Mutations in an antibody Fv directed at a Thermoprotei protein

The target is the Metanogen output domain-containing protein from Thermoprotei, or possibly one domain of it.

Target sequence: MDNCELRLNFLRAVYSEICGIGVLTEGVVYQASQAVGRIFAENIGQTPALEAIKTALKKIGLEDFNVQRGEHEDFIVEIGASQCLICSFKEKPLPDFCPIPGFLCSILEKATGKIVFPLRWENRRFVVHENAKCRIKIRVYQSRSKG

Starting heavy and light chains, each numbered sequentially: VH: EVQLQESGPSLVKPSQTLSLTCSVTGDSVTSNGWSWIRKFPGNKLEYMGYIDLEGDAYYHPSLKSRISITRDTSKNQHYLQLSSVTTEDTATYYCANFQLEYWGEGTLVTVSA VL: DIVLTQSPATLSVTPGDSVSLSCRASQSVYGNLHWYQQKSHESPRLLIKYGTERASGIPSRFSGSGSGTDFTLSINSVETEDFGMYFCQQRGMPPLTFGGGTKLEIK

The predicted pose of the binder on its target:
């Protein structure tokens, strides 16, 4: 295990313990991750929304992901769990609170100029884990009076 | 720097349509979303709606039947139309960017017979 | 509609006092809550964006905190130029809404 992986595992363990203490909520993690996403959005610059998401995910070191459009022009993002910074940590149960939704919502807000928000799955979280993948759904608010 | 200026009538009769123009300088009207806000007597602010980067508009539900927000990219302007006005529409009207970082000076519109 | 409830409605203080203004949302706006100042005869001025970030050119005596539904604007050592109205505004869920405002006035 190289020094980079050792440092990452230390930070993952600290993050997991902070979640267990109860000082973090899904909302707090989302808000902090939005701030990070705004920084990355400025560095990416003007780019189409789908490309912006893909570029942002690559910039945080993810390569195993799929981004597609769903119903109501939602963005559906799937990430291979083995590459997720949080989900790849195997020494503790997976943390409840993922930073990726807030990060991506800020990327999309910049790219579309619209209100965006994450949708909750049946587990009442912004992220669901299925078939070794993390899945996130983001809704872009439809601004048309009838749309 | 981005500057916004409202223009239009200061007095409108009941049942008429209020029409206001927002002129944008220092940015393209297609580079951002643009908002209309009004402040009633008594310091109550109401977000009326906006037009997004693609020209699609969003309206406050209470105004949806009477409001239209449009833009003209060649003049770098965006517009508010509010139909069937009453004295309750008397307010100071502001235009702003979507993020509400840049505001016009505001224009008082009085609705009276 | 998300209702933003600001308290107190009026806050009377002496210059040099430190104050906190509350904004509570009827449901989560997460971090999409913004604070504005409006002095007499002026347009609203953005102070704090996204709950905690000072806007460009805003003095460090202004700070924001909170997440979800409960947000606070703090002014450390109020100056005479700070008197006026303060509004919170949310963009987390349509329709976009403002709070009813807090009037900061000289005691």
């Amino acid at each position: 295990m190289d020094n980079c992986e050792l440092r990452l595992n230390f930070l993952r363990a600290v993050y997991s313990e902070i979640c267990g203490i109860g000082v973090l909520t899904e909302g707090v993690v989302y808000q902090a991750s939005q701030a990070v996403g705004r920084i990355f959005a400025e560095n990416i610059g003007q780019t189409p929304a789908l490309e912006a998401i893909k570029t942002a995910l690559k910039k945080i070191g993810l390569e195993d992901f799929n981004v597609q459009r769903g119903e109501h022009e939602d963005f559906i993002v799937e990430i291979g769990a083995s590459q997720c910074l949080i989900c790849s940590f195997k020494e503790k149960p997976l943390p409840d609170f993922c930073p990726i939704p807030g990060f991506l919502c800020s990327i999309l807000e910049k790219a579309t100029g619209k209100i965006v928000f994450p949708l909750r799955w049946e587990n009442r979280r912004f992220v669901v884990h299925e078939n070794a993948k993390c899945r996130i759904k983001i809704r872009v608010y439809q601004s048309r009076s009838k749309g | 720097e981005v500057q916004l200026q409202e223009s239009g009538p200061s007095l409108v009769k009941p049942s008429q349509t209020l029409s206001l123009t927002c002129s944008v300088t220092g940015d393209s009207v297609t580079s951002n979303g643009w908002s209309w806000i009004r402040k009633f007597p008594g310091n109550k602010l109401e977000y009326m709606g906006y037009i997004d980067l693609e020209g699609d508009a969003y309206y406050h539900p209470s105004l949806k039947s009477r409001i239209s927000i449009t833009r003209d990219t060649s003049k770098n302007q965006h517009y508010l139309q509010l139909s069937s006005v009453t004295t309750e529409d008397t307010a100071t009207y502001y235009c702003a960017n979507f993020q509400l970082e840049y505001w016009g000076e505001g224009t008082l519109v009085t609705v009276s017979a | 509609d998300i209702v933003l409830t600001q308290s107190p409605a009026t806050l009377s203080v002496t210059p040099g006092d430190s104050v906190s203004l509350s904004c509570r949302a009827s449901q989560s706006v997460y971090g999409n809550l913004h604070w504005y100042q409006q002095k007499s005869h002026e347009s609203p001025r953005l102070l704090i964006k996204y709950g905690t970030e000072r806007a460009s050119g805003i003095p460090s005596r202004f700070s924001g905190s909170g997440s979800g539904t409960d947000f606070t604007l703090s002014i450390n050592s109020v100056e005479t130029e700070d008197f006026g109205m303060y509004f919170c505004q949310q963009r987390g869920m349509p329709p976009l809404t403002f709070g009813g405002g807090t009037k900061l006035e000289i005691k």

All structures and changes in binding described here are computed predictions, not measurements.

(1) Light p.Tyr30Met/p.Leu96Tyr. Light Tyr30 in CDR-L1 rests against target Tyr30 and Phe126 and hydrogen-bonds to Arg120, while light Leu96 in CDR-L3 contacts target Ile115. The predicted effect of the pair is to reduce binding greatly, and the starting design remains the current lead. The variant cannot be placed reliably on the target. Loss of the ring and hydroxyl at light position 30, or crowding at 96, could be responsible.

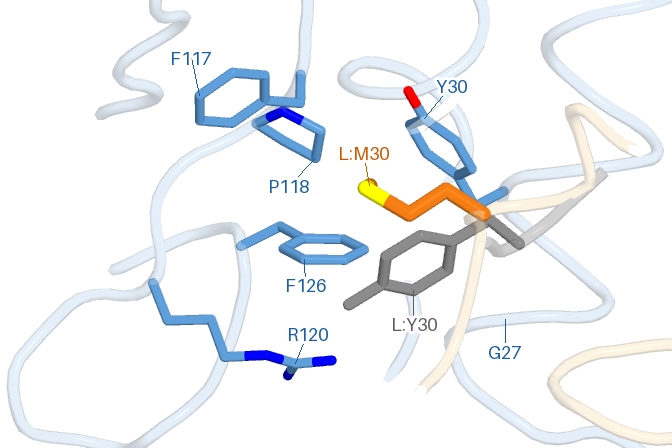
Light p.Tyr30Met overlaid on the earlier pose, with the old side chain gray, the new one orange and target residues, including Tyr30, Arg120 and Phe126, blue. The close-ups each come from a single predicted structure, whose polar contacts are dashed; only those that persist from model to model count as bonds in the text.

(2) Light p.Arg91Thr. This CDR-L3 arginine only grazes target Ile115. Set against the current lead, the variant is a weaker predicted binder and is dropped. Its binding geometry is uncertain. So marginal a contact hardly explains the loss, although the long side chain may support the loop.

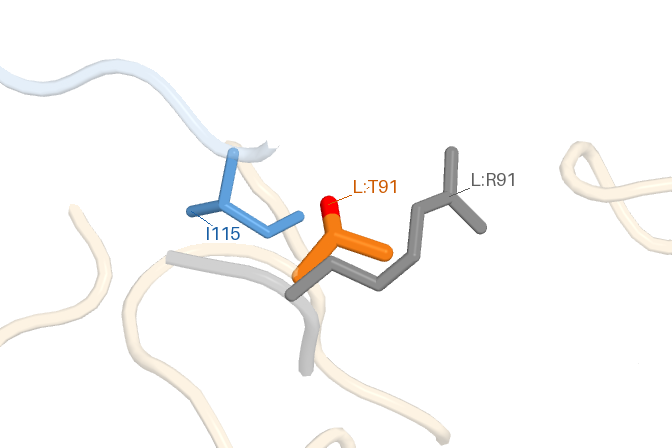
Light p.Arg91Thr beside target Ile115.

(3) Heavy p.Tyr50Trp/light p.Tyr30Arg. Heavy Tyr50 in CDR-H2 brushes target Gly113, Lys114, Ile115 and Tyr141, and light Tyr30 engages target Tyr30, Phe126 and Arg120. With both mutations, the antibody is expected to bind far less tightly, and neither is kept. No dependable complex emerges. The new arginine may be repelled by target Arg120, and tryptophan may be too bulky, but the effects cannot be separated.

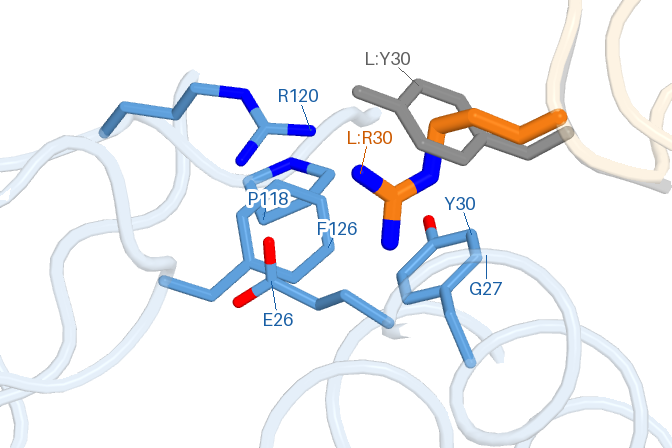
Light p.Tyr30Arg overlaid on the earlier pose, near target Glu26, Tyr30, Arg120 and Phe126.

(4) Light p.Arg91Glu. This mutation reverses the charge of the residue at the edge of target Ile115. Its computed effect is to reduce binding, so arginine stays. New contacts cannot be assigned with confidence. Since neutral and acidic replacements both fare worse, the length or positive charge of arginine probably matters.

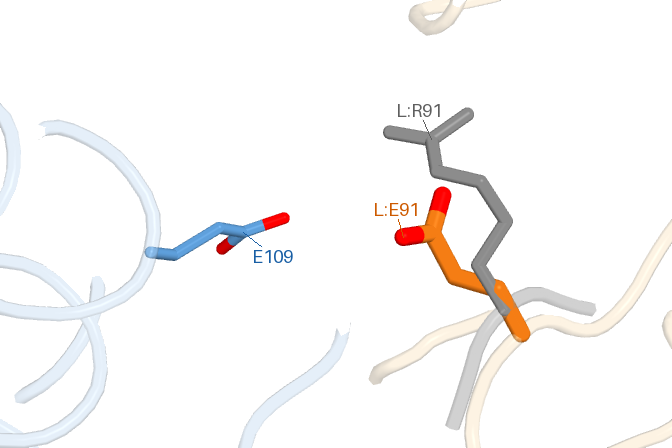
Light p.Arg91Glu overlaid on the earlier pose, with target Glu109.

(5) Light p.Gly31Ser. This CDR-L1 glycine makes glancing contact with target Gln31 and Gln34, both in a helix. Relative to the current lead, the variant is predicted to be a much weaker binder and is discarded. Its position on the target is unresolved. There may be no room for a side chain against the helix, or the loop may need a backbone conformation that favors glycine.

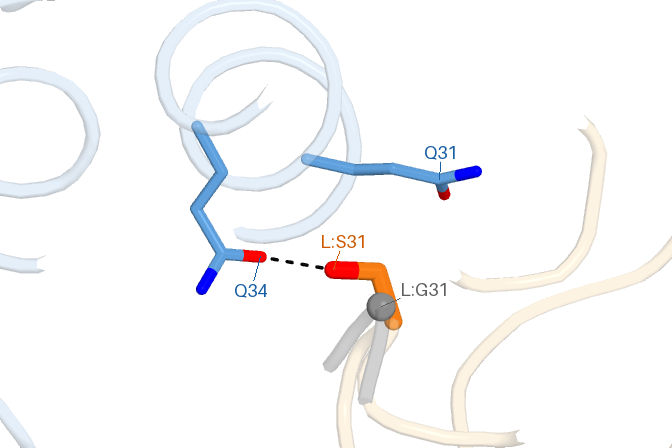
Light p.Gly31Ser beside target Gln31 and Gln34.

(6) Light p.Pro94Met. The proline, in CDR-L3, lies against target Ile115 and Tyr141. With methionine, the antibody is expected to bind less tightly, and proline is retained. The modelled complex is too uncertain to interpret. Both residues are nonpolar, which suggests that the compact shape or rigidity of proline suits this patch.

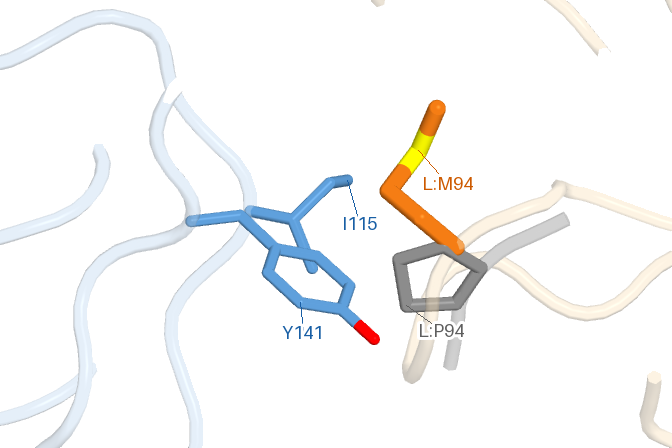
Light p.Pro94Met with target Ile115 and Tyr141.

(7) Heavy p.Phe98Tyr. This CDR-H3 ring sits on target Ile115. The added hydroxyl is predicted to reduce binding, leaving the current lead unchanged. No reliable arrangement is obtained. A plausible cause is the cost of burying a polar group at a nonpolar contact without a hydrogen-bond partner.

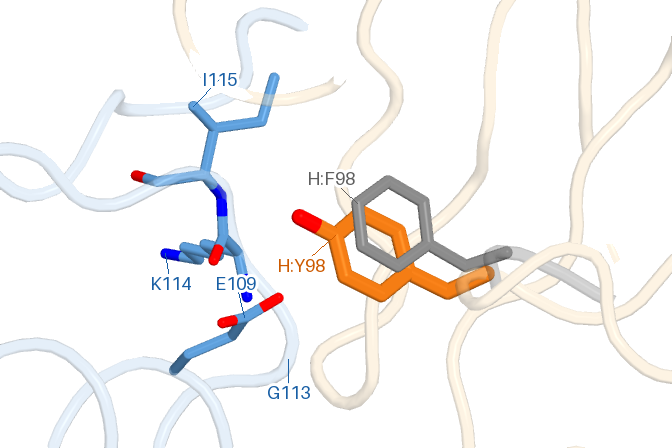
Heavy p.Phe98Tyr among target Glu109, Gly113, Lys114 and Ile115.

(8) Heavy p.Asp52Trp/p.Phe98Asp. Heavy Asp52 in CDR-H2 lies against target Lys114 and forms a salt bridge with it, while heavy Phe98 contacts target Ile115. Compared with the current lead, the variant is a far weaker binder in the model and is set aside. Its contacts are undetermined. The pair removes both a complementary charge and a hydrophobic ring, and either loss could account for the result.

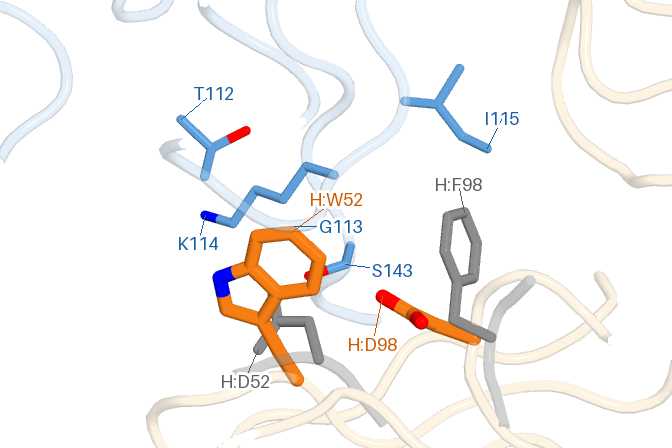
Heavy p.Asp52Trp/p.Phe98Asp overlaid on the earlier pose, near target Gly113, Lys114 and Ile115.

(9) Light p.Gly92Asn. This CDR-L3 glycine skims target Ile115 and Phe117. With asparagine, the antibody is expected to bind more tightly, and the variant becomes the current lead. Light Asn92 has only faint contact with target Ile115, and light Tyr50 loses a backbone hydrogen bond to target Gln31. These contacts do not explain the gain, though replacing glycine might stiffen the loop.

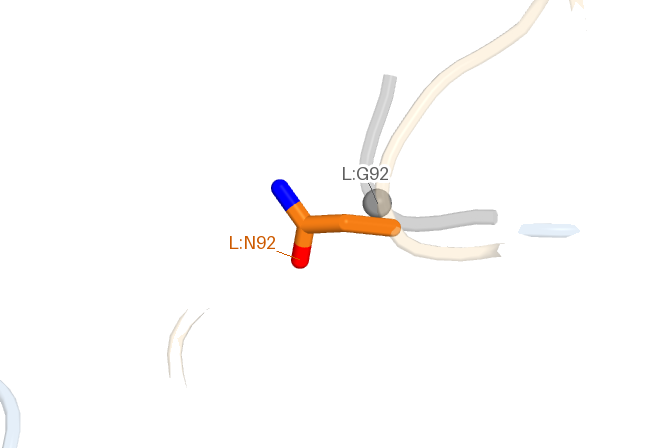
Light p.Gly92Asn, with no target residue close enough to be drawn.

(10) Light p.Tyr30Trp. In the current lead, this tyrosine meets target Gly27, Tyr30 and Phe126 and hydrogen-bonds to Arg120. The mutation sharply reduces predicted binding and is not carried forward. No trustworthy pose is found. Changed alone here, the position appears to need more than aromaticity. Tryptophan is larger than tyrosine and, like the earlier methionine and arginine, lacks its hydroxyl.

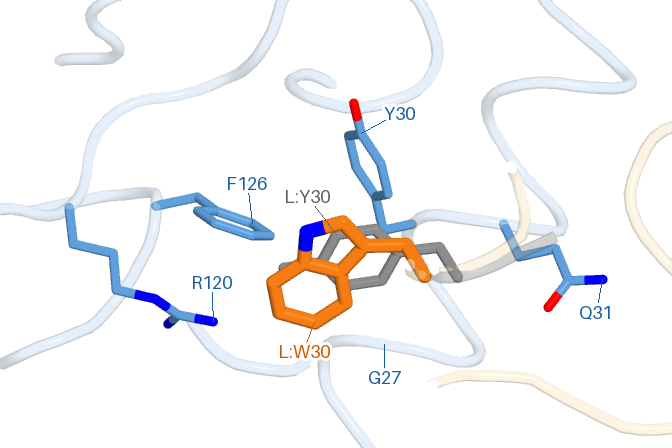
Light p.Tyr30Trp near target Gly27, Tyr30, Arg120 and Phe126.

(11) Heavy p.Tyr50Gly/p.Leu53Phe. Both CDR-H2 residues are loosely engaged, the tyrosine with target Gly113, Lys114 and Ile115 and the leucine with Gly113. Set against the current lead, the variant is a stronger predicted binder and replaces it. Heavy Gly50 has no persistent target contact, whereas heavy Phe53 spreads over target Gln46, Ala111, Thr112 and Gly113. Heavy Phe98 also gains contacts with target Glu109, Gly113 and Lys114. The new ring may cover the end of the target helix while removal of tyrosine lets the loops settle closer, but neither mutation is tested alone.

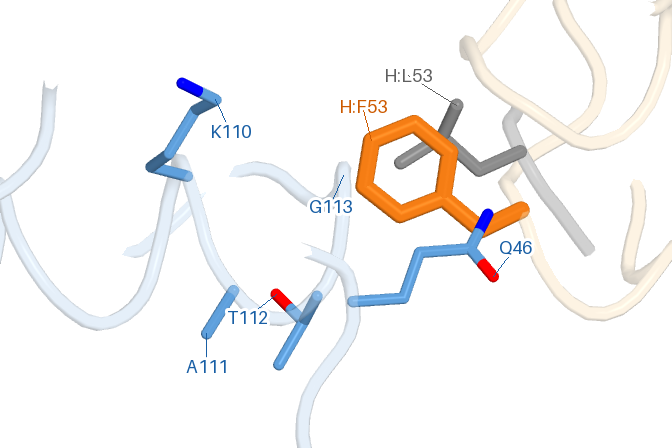
Heavy p.Leu53Phe with target Gln46, Ala111, Thr112 and Gly113.

(12) Heavy p.Gln99Tyr/light p.Glu53Tyr. Heavy Gln99 in CDR-H3 has no consistent target contact, and light Glu53 in CDR-L2 forms a salt bridge with target Arg38. With the two tyrosines, binding is expected to be tighter, and both enter the current lead. Heavy Tyr99 lies against target Glu109, while light Tyr53 gives up the salt bridge and merely brushes target Ala35 and Arg38. Added packing may outweigh the lost ion pair, although the individual contributions are unknown.

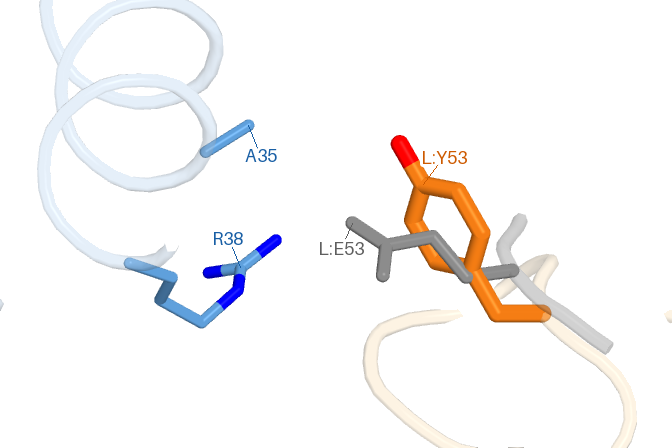
Light p.Glu53Tyr beside target Ala35 and Arg38.

(13) Heavy p.Gly33Ala. This CDR-H1 glycine makes no lasting contact with the target. The computed effect of the mutation is to strengthen binding, and it joins the current lead. Heavy Ala33 fits against target Gly113. Its methyl group probably fills a small gap where the target has no side chain of its own.

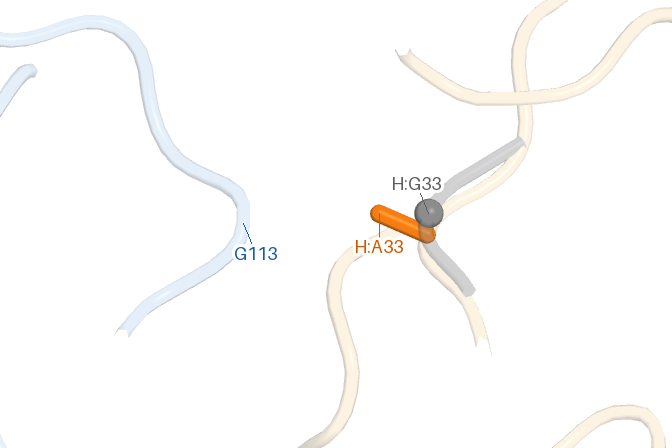
Heavy p.Gly33Ala beside target Gly113.

(14) Heavy p.Thr30Ser. This CDR-H1 threonine shares a backbone hydrogen bond with target Gln46. The variant is predicted to bind about as well as the current lead, which keeps threonine. Heavy Ser30 only grazes target Gln46, while heavy Phe53 gains contact with target Ala111. These shifts may offset each other, or both may matter little.

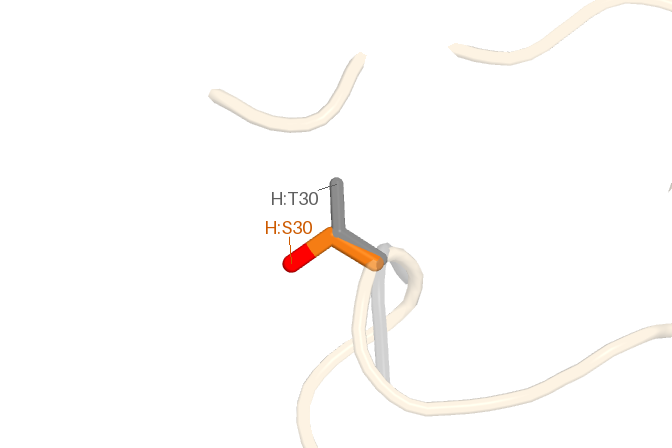
Heavy p.Thr30Ser, with no target residue near enough to be shown.

The best design overall is variant 13, which carries heavy p.Gly33Ala/p.Tyr50Gly/p.Leu53Phe/p.Gln99Tyr and light p.Glu53Tyr/p.Gly92Asn. It is predicted to bind far better than the starting design, and its interface is modelled with confidence.

Final sequences: VH: EVQLQESGPSLVKPSQTLSLTCSVTGDSVTSNAWSWIRKFPGNKLEYMGGIDFEGDAYYHPSLKSRISITRDTSKNQHYLQLSSVTTEDTATYYCANFYLEYWGEGTLVTVSA VL: DIVLTQSPATLSVTPGDSVSLSCRASQSVYGNLHWYQQKSHESPRLLIKYGTYRASGIPSRFSGSGSGTDFTLSINSVETEDFGMYFCQQRNMPPLTFGGGTKLEIK

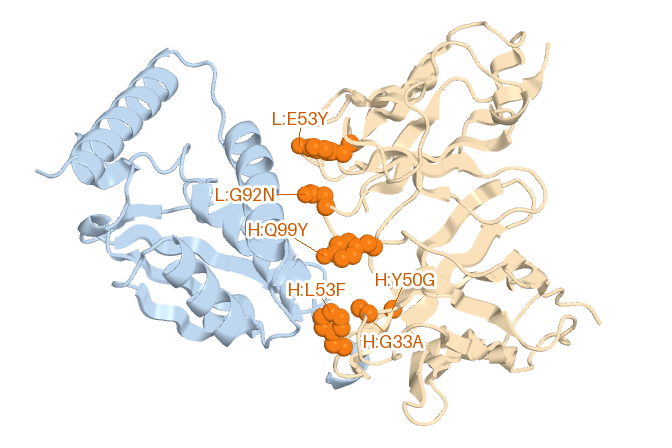
The whole final complex, with the target pale blue, the antibody pale orange and side chains that differ from the start as orange spheres.

The predictions favor close packing around target Glu109 to Phe117. Nonpolar side chains suit target Ile115, which is met by heavy Phe98 and light Pro94 and Leu96, together with the ring of heavy Tyr58. Light Met93 and Pro94 cover target Phe117. Near target Glu109 and Gly113, the favored design has a small alanine at heavy 33, aromatic rings at heavy 53 and 99, and glycine at heavy 50, although only the alanine is tested alone. Asparagine is preferred to glycine at light 92, for unclear reasons.

Around this core, the favored design keeps acidic heavy Asp52 and Glu54 paired with target Lys114, and light Tyr30 hydrogen-bonded to target Arg120. The salt bridge to target Arg38 appears dispensable, at least alongside heavy Tyr99. The predictions argue against replacing light Tyr30, Arg91 or Pro94, adding a side chain at light Gly31, or making heavy Phe98 more polar.